The target is small ribosomal subunit protein bS6 from Caminibacter mediatlanticus.

Target sequence: MSLRHYETMVIVKPTLTDEEKEAIIDNIKKVISDFKGEVVAVDNIGVRELAYPIEKFERGHYYIIYYKAPAEAVIELERQLRYNEEVLRFMTVKYETKKDIKRWEEMAKNV

Starting nanobody, numbered sequentially along its chain: QVQLVESGGGLVQAGGSLKVSCAASGRTVSDLTIAWFRQAPGKEREFVSGIIRGILILYADSVKGRFTISRDNTKNTVSLQMDSLKPEDTAVYYCAAALYIGHYRYSPEGYDYWGQGTQVTVSS

Backbone model:
Amino acid sequence: MSLRHYETMVIVKPTLTDEEKEAIIDNIKKVISDFKGEVVAVDNIGVRELAYPIEKFERGHYYIIYYKAPAEAVIELERQLRYNEEVLRFMTVKYETKKDIKRWEEMAKNV
Amino acid sequence: QVQLVESGGGLVQAGGSLKVSCAASGRTVSDLTIAWFRQAPGKEREFVSGIIRGILILYADSVKGRFTISRDNTKNTVSLQMDSLKPEDTAVYYCAAALYIGHYRYSPEGYDYWGQGTQVTVSS
């Protein structure tokens, strides 16, 4: 399988315990590895203000996950994130050009 | 393509307030990462505040609690309300935008589109 460069931003409820947040991240890693992908970096940004309330939360805990994976991994990951009630938002970006992949590598390296 | 126009700069006394605004065209601000940078004479551009992909709000430590970033989707603008201004805040303030989440959010190199800048001068 050809691995592509992805970035997924995940916003979870700020009221979660550290253990609950770790479980969400561990599951993301498991999904990616189940499809022979590799998580390269996890940027734990922390609790930050939201530009607008989501489910009445005015803050969220932000992660950015840099990973290489086949497209099937992304489909399954987003399916699981969509149905996880503790996840407020997620967004995935695919990096395709040489320029964008270089930027991706620099961002993942500097986590 | 994305065009950015800053407005609202000026001269203000220390302790005062000023609001700078960034009008975007070509794309909706909610689809963009938009950040404010500033450059004082003889210094490099430094990150001030941003809204990542229309959702995540970030502040530099030096402005937390004094500056408030907001967006207005109707006007397609991102604004920076600057309170309790200090002479050290004197700089040209630039609006910058990127299309991707995960651009290096604190580095000018991560941003593809830039405005012309607006001068903010804080007198003692």

Every structure here is predicted, and the effect of every change is computed rather than measured.

## Design 1: Tyr59 and Gly102

The binder's Tyr59, which grazes target Glu49, changes to Leu, and Gly102, whose backbone hydrogen-bonds to target Glu7, changes to Val. The predicted consequence for complex formation is a loss, and the starting nanobody remains the incumbent. No reliable pose emerges. A branched side chain may crowd the backbone's approach to Glu7, though either change could be responsible.

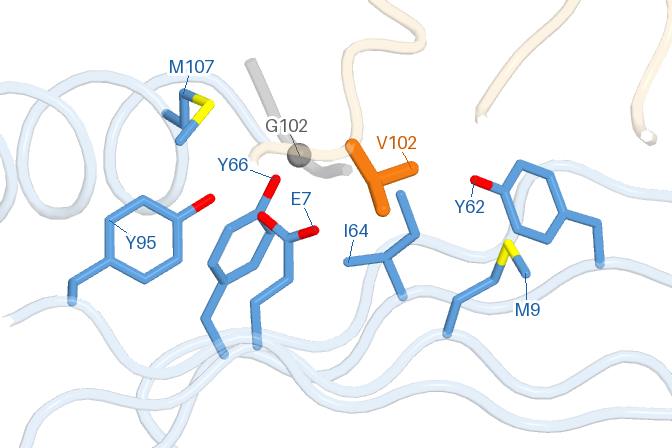
Gly102 to Val near target Glu7 and Tyr66, with the old residue gray, the new one orange and the target's residues blue. Only one of the repeated predictions is pictured each time, with dashes for its possible hydrogen bonds; the discussion ignores those that don't recur across predictions.

## Design 2: Arg105 and Glu109

Arg105 to Asp and Glu109 to Arg reverse two CDR3 charges. Arg105 lightly touches target Asp43, Ile45, Ile64 and Tyr66, while Glu109 brushes target Arg103. Predicted affinity falls, and the incumbent stays. The binder cannot be placed with confidence, but each reversal would put like charges near one another, which suggests repulsion.

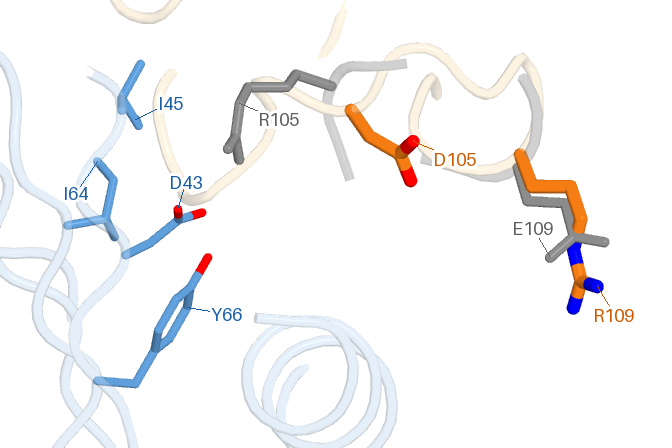
Arg105 to Asp and Glu109 to Arg, with target Asp43, Ile45, Ile64 and Tyr66.

## Design 3: Arg53 and Tyr104

The binder's Arg53 rests on target Met91, and its Tyr104 on target Met107. Introduce Arg53 to Phe and Tyr104 to Phe, and the result is an improvement in predicted binding; both are carried forward. Phe53 covers target Val93 as well as Met91, Phe104 makes no steady contact, and binder Ile55 leaves Met91. Broader hydrophobic packing at position 53 may help, but its share cannot be separated.

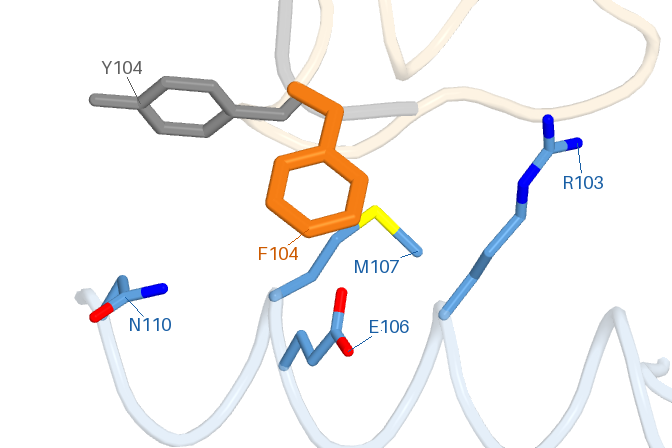
Tyr104 to Phe, with target Arg103, Glu106, Met107 and Asn110.

## Design 4: Gly54, Tyr100 and Asp112

The changes are Gly54 to Lys, Tyr100 to Phe and Asp112 to Glu. Gly54 skims target Ala51 and Tyr52, Tyr100 lies against target Val93 and Tyr95, and Asp112 forms salt bridges with target Lys99 and Arg103. Computed affinity comes out far behind the incumbent's, and the changes are dropped. With no dependable pose, the cause is uncertain. CDR2 may need glycine's backbone freedom, and the longer Glu may misplace its charge.

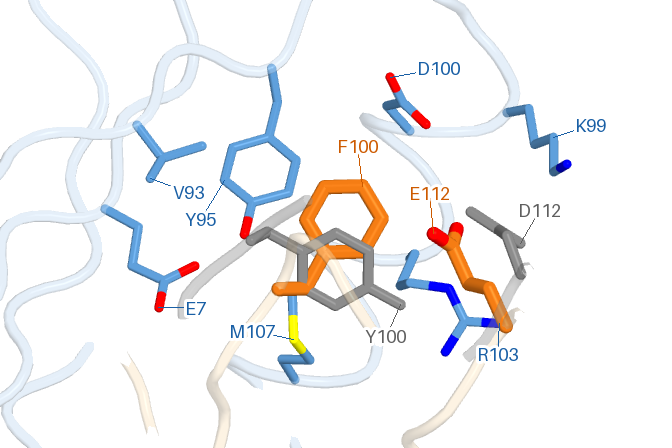
Tyr100 to Phe and Asp112 to Glu, with target Tyr95, Lys99, Asp100 and Arg103.

## Design 5: Ile57 and Leu99

The binder's Ile57 pairs backbone to backbone with target Glu49 and packs against Glu49 and Ala51, while its Leu99 just reaches target Val93. Changing Ile57 to Leu and Leu99 to Arg improves predicted binding and gives a new incumbent. Leu57 keeps the pairing and adds target Leu50, and binder Ile55 gains target Leu50 and Ile54. Arg99 lightly meets target Val93 and Asp100. Leucine's more distant branch point may fit better, and arginine may be attracted to the acid.

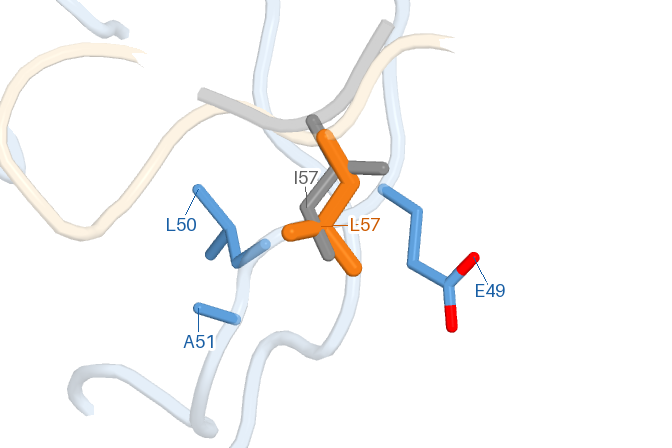
Ile57 to Leu beside target Glu49, Leu50 and Ala51.

## Design 6: Ile55 and Tyr100

The binder's Ile55 nestles among target Ile11, Leu50, Tyr52, Ile54 and Arg89, its backbone bonded to Ala51. Its Tyr100 now contacts target Tyr95, Arg103 and Met107. With Ile55 to Thr and Tyr100 to His, the nanobody is expected to bind less strongly, so neither is kept. Thr55 retains the Ala51 bond, and it and binder Leu56 gain backbone hydrogen bonds to target Tyr62, but its packing disappears. His100 keeps only Tyr95. The new bonds apparently do not repay the lost nonpolar contact.

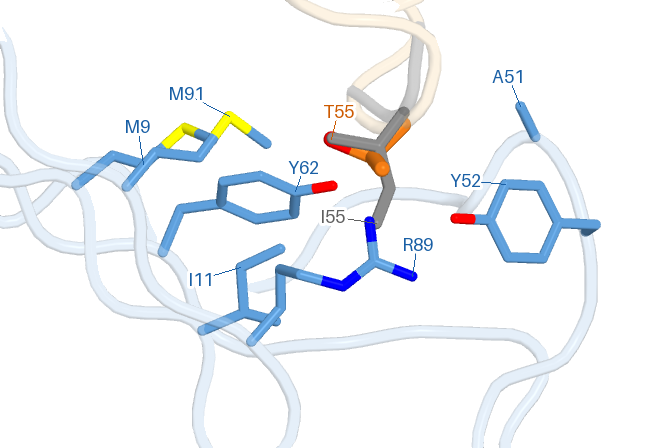
Ile55 to Thr, with target Ile11, Ala51, Tyr52, Tyr62 and Arg89.

## Design 7: Arg99 and Asp112

Arg99 to Val replaces a light contact with target Val93 and Asp100, and Asp112 to Gly replaces the salt-bridge partner of target Arg103. The modelled consequence is a loss of binding, and the incumbent stands. Neither new residue holds a target contact, and binder Ile55 leaves target Leu50 and Ile54. Removing complementary charges is a likely cause.

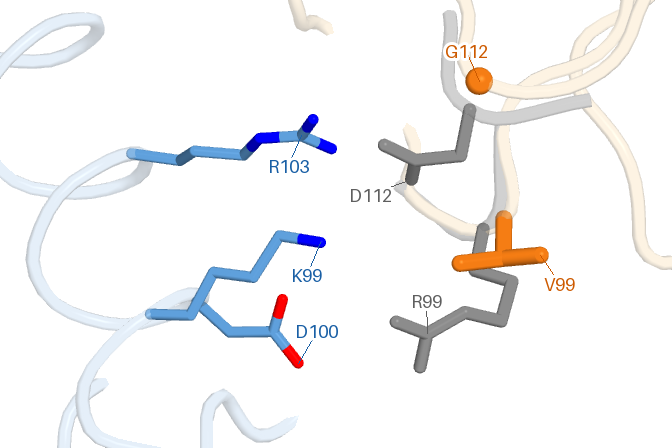
Asp112 to Gly and Arg99 to Val, with target Lys99, Asp100 and Arg103.

## Design 8: Amides at 55 and 100

Ile55 to Asn alters the residue lodged by target Ile11, Leu50 and Tyr52, and Tyr100 to Gln alters the ring against target Tyr95, Arg103 and Met107. Predicted affinity falls steeply, and both are discarded. No trustworthy pose results. As in design 6, more polar replacements seem poor substitutes for large packing side chains.

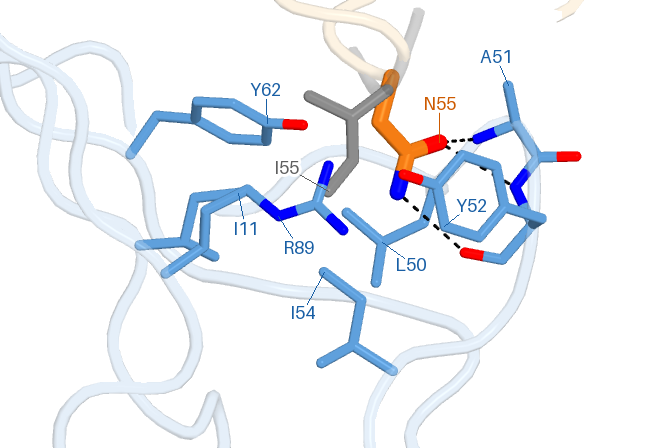
Ile55 to Asn, with target Ile11, Leu50, Tyr52, Ile54 and Arg89.

## Design 9: Phe53, Gly110 and Asp112

In the binder, Phe53 covers target Met91 and Val93, Gly110 has no steady partner, and Asp112 pairs with target Arg103. Introducing Phe53 to Val, Gly110 to Arg and Asp112 to Glu brings a decline in predicted binding, leaving the incumbent in place. Val53 meets target Met9 and Met91, and Arg110 only skims the region around target Met107. Glu112 touches Arg103 without a salt bridge and lies near target Asp100, so its extra methylene may trade attraction for repulsion.

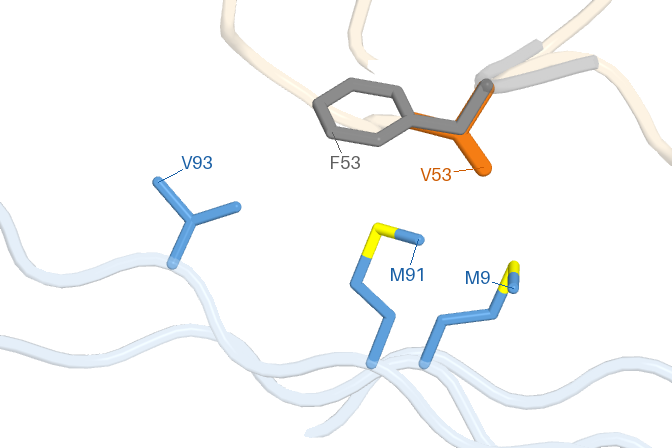
Phe53 to Val, with target Met9, Met91 and Val93.

## Design 10: Ile51 and Arg99

Ile51 to Gly and Arg99 to Lys alter residues in slight contact, the former with target Ala51 and the latter with target Val93 and Asp100. Modelled affinity comes out far behind the incumbent's, and neither is retained. Both contacts vanish, and binder Phe53 and Ile55 lose some packing. The direct contacts hardly explain so large a loss; Ile51 may support CDR2 from within the nanobody.

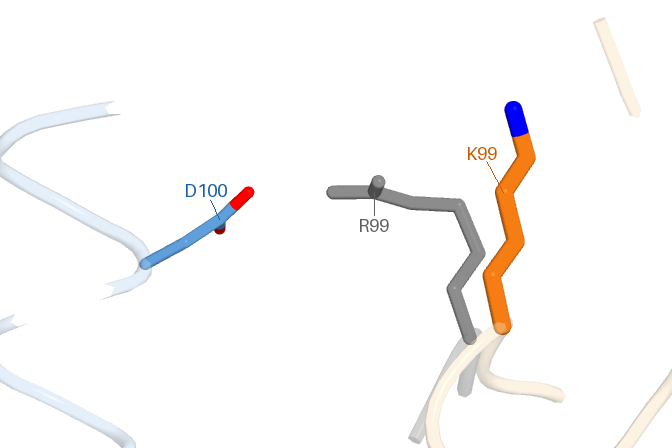
Arg99 to Lys, with target Asp100.

## Design 11: His103 and Asp112

The binder's His103 hydrogen-bonds to target Tyr66 and Asn110 and leans on Met107, while its Asp112 bridges to target Arg103. Changing His103 to Phe and Asp112 to Leu weakens predicted binding, so the incumbent remains. Phe103 lies against target Tyr66, Arg103 and Met107 without those hydrogen bonds, and Leu112 merely grazes Arg103. Hydrophobic contact seems unable to replace the polar pairings here.

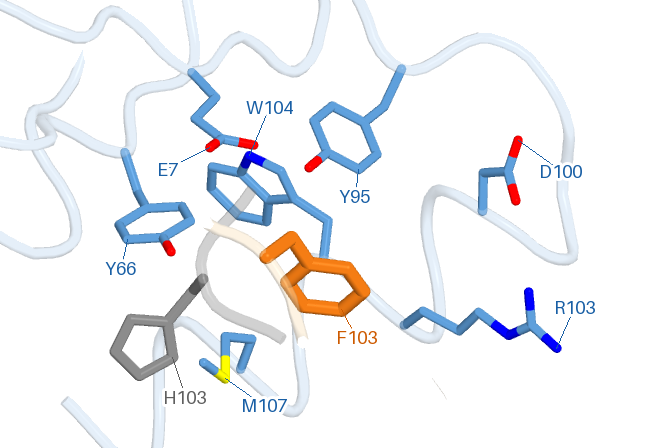
His103 to Phe near target Tyr66, Arg103 and Met107, with the old binder laid onto the new pose.

## Design 12: Arg99 and Phe104

In the incumbent, Arg99 brushes target Val93 and Asp100, and Phe104 sits against target Glu106, Met107 and Asn110. With Arg99 to Pro and Phe104 to Tyr, the nanobody is predicted to bind about as strongly, and the incumbent is kept. Pro99 grazes Val93, and Tyr104 retains Glu106 and Met107. Both positions appear tolerant, which points toward Asp112 and Ile51 as the costlier losses in designs 7 and 10.

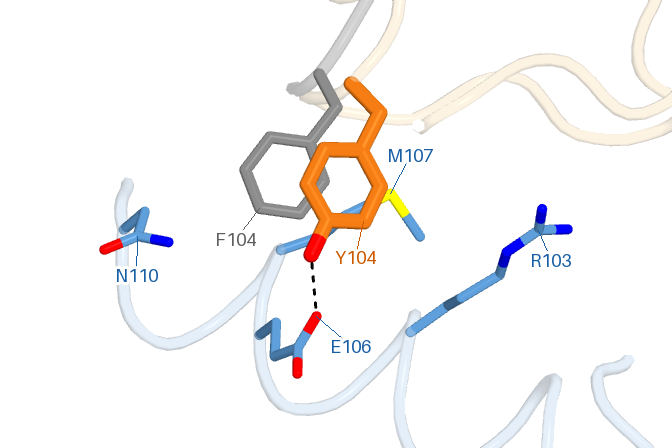
Phe104 to Tyr, with target Glu106, Met107 and Asn110.

## Design 13: Gly54 and Gly102

Gly54 to Leu adds bulk beside target Ala51 and Tyr52, and Gly102 to Ile adds it where the backbone bonds to target Glu7. The computed consequence for binding is a large loss, and both are rejected. Leu54 gains no contact, while Ile102 and its neighbour Ile101 both lose their backbone bonds to Glu7. A side chain at 102 probably obstructs that close approach, and strain at 54 may add to the cost.

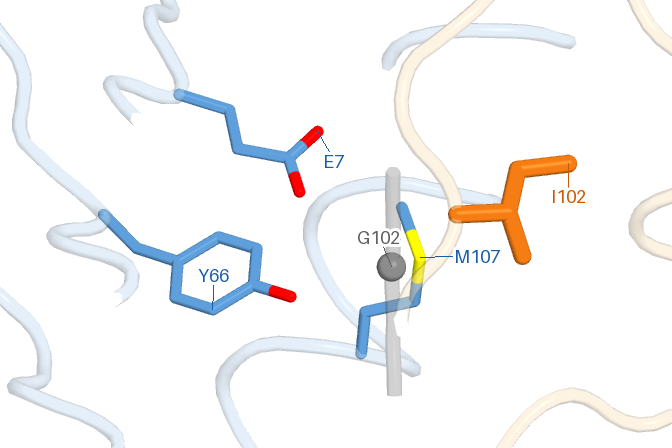
Gly102 to Ile, with target Glu7, Tyr66 and Met107.

## Design 14: Leu56 and Leu58

Leu56 to Ile and Leu58 to Phe modify CDR2, where Leu56 contacts target Arg48 and Tyr62 and Leu58 scarcely reaches Arg48. Predicted affinity rises, and this design becomes the incumbent. Ile56 adds target Ile11, and Phe58 lies against Arg48 and Tyr62. Binder Ile52 also gains Tyr62 and Gly102 bonds to target Tyr66, although binder Ile55 sheds some packing. An aromatic ring suits the flat faces of arginine and tyrosine, which may explain part of the gain.

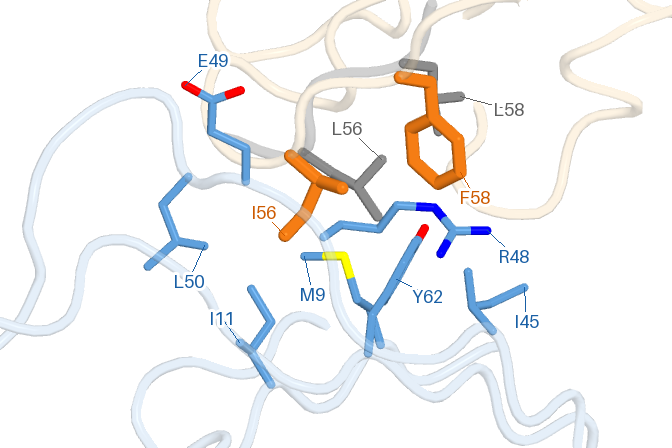
Leu56 to Ile and Leu58 to Phe, with target Ile11, Arg48 and Tyr62.

## Design 15: Phe53 and Ser107

The binder's Phe53 now rests only on target Met91, and its Ser107 has no lasting contact. Introduce Phe53 to Arg and Ser107 to Thr, and predicted binding hardly shifts; the incumbent stays. Arg53 also rests on Met91, and Thr107 remains free of the target. Arginine's long aliphatic stem can probably do the ring's work here.

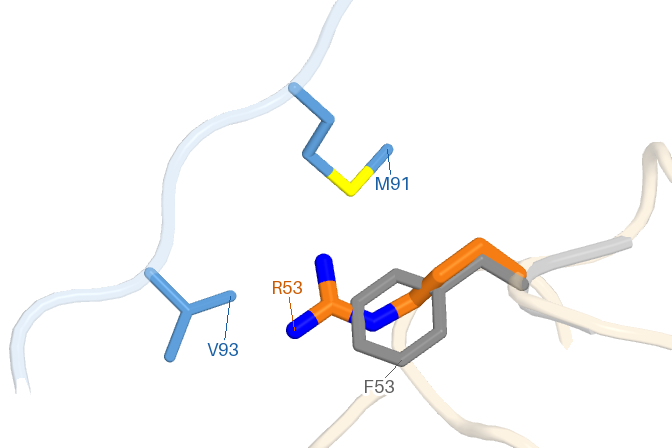
Phe53 to Arg, with target Met91 and Val93.

## Design 16: Tyr100 and Gly102

The changes are Tyr100 to Lys and Gly102 to Ser. Tyr100 contacts target Tyr95 and hydrogen-bonds to target Asp100, while the Gly102 backbone bonds to target Glu7 and Tyr66. Predicted affinity comes out behind the incumbent's, and neither is adopted. Lys100 gains a salt bridge to Asp100, but Ser102 loses both backbone bonds. Even a small side chain at 102 may cost more than the ion pair returns.

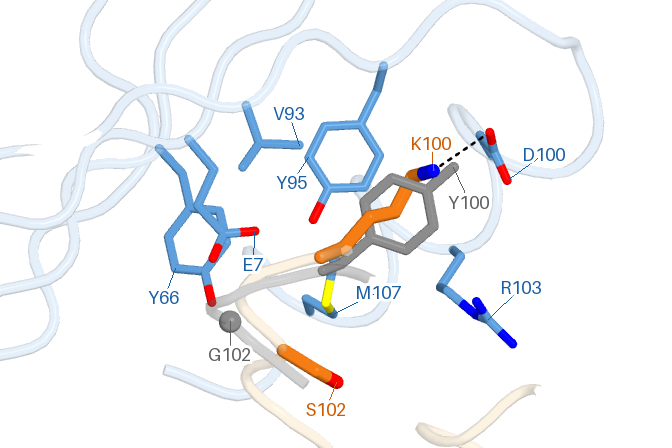
Tyr100 to Lys and Gly102 to Ser, with target Glu7, Tyr66, Tyr95 and Asp100.

## Design 17: Asp31, Phe53 and Phe104

Asp31 in CDR1 has no steady target contact, Phe53 touches target Met91, and Phe104 lies on target Glu106, Met107 and Asn110. Together, Asp31 to Gln, Phe53 to Arg and Phe104 to Ala improve predicted binding, and all are carried forward. Gln31 stays out of contact, Arg53 keeps Met91, and Ala104 only brushes Met107. These contacts do not explain the gain.

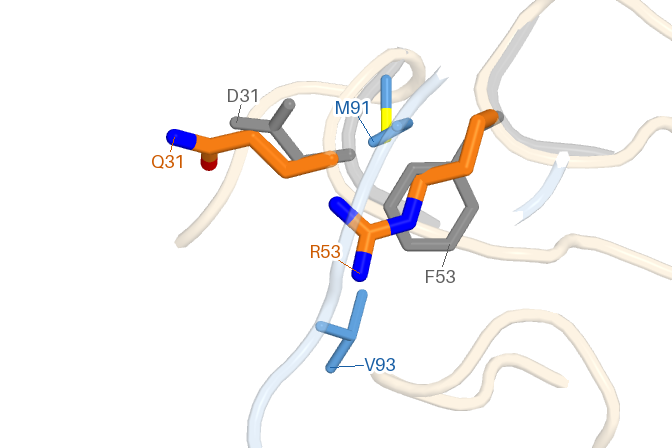
Phe53 to Arg and Asp31 to Gln, with target Met91 and Val93.

## Design 18: Gly54 and Glu109

The binder's Gly54 skims target Ala51 and Tyr52, and its Glu109 makes a backbone hydrogen bond to target Arg103. With Gly54 to Asp and Glu109 to Ser, the nanobody is expected to bind far less strongly, and the incumbent holds. Asp54 makes the same faint contacts, and Ser109 loses the bond. Every design replacing Gly54 fares much worse, hinting at a backbone shape that needs glycine, though none changes it alone.

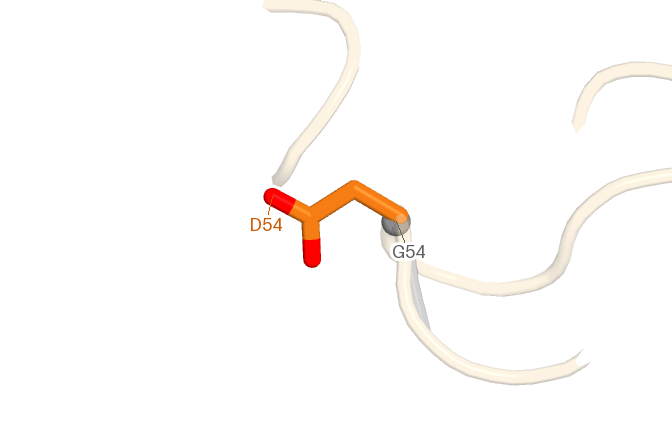
Gly54 to Asp, with no target residue close enough to be drawn.

## What the target favors

Design 17 is the best overall, with a confidently modelled interface and predicted binding far better than the starting nanobody's. It carries Asp31 to Gln, Leu56 to Ile, Ile57 to Leu, Leu58 to Phe, Leu99 to Arg and Tyr104 to Ala, while position 53 has returned to Arg.

Final sequence: QVQLVESGGGLVQAGGSLKVSCAASGRTVSQLTIAWFRQAPGKEREFVSGIIRGIILFYADSVKGRFTISRDNTKNTVSLQMDSLKPEDTAVYYCAAARYIGHARYSPEGYDYWGQGTQVTVSS

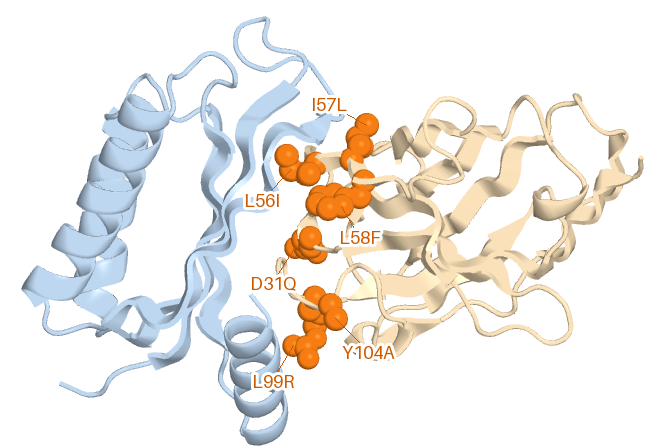
The whole final complex, with the target pale blue, the binder pale orange and side chains that differ from the start as orange spheres.

In CDR2, the predictions favor backbone pairing surrounded by hydrophobic side chains. Binder Ile55 and Leu57 hydrogen-bond to the backbones of target Ala51 and Glu49. Binder Ile52, Ile56 and the aromatic Phe58 gather around target Tyr62, with the latter two also covering Arg48. Position 53 can meet target Met91 with either Arg or Phe, and framework Arg71 rests on target Tyr52.

In CDR3, they favor Tyr100 against target Val93, Tyr95 and Asp100, and Ile101 against target Met9 and Val93. The backbones of Ile101 and Gly102 bond to target Glu7, and binder His103 lies on target Arg103 and Met107. Complementary charges complete the site: binder Asp112 with target Arg103, binder Arg105 with target Asp43, and the more dispensable binder Arg99 with target Asp100. Position 104 needs no ring.

The predictions disfavor side chains at binder Gly54 or Gly102, polar replacements for Ile55, glycine in place of Ile51, reversed charges at 105 and 109, and replacing Asp112, even with Glu. Because every design combines changes, these preferences are inferences, firmest where different substitutions at one position point the same way.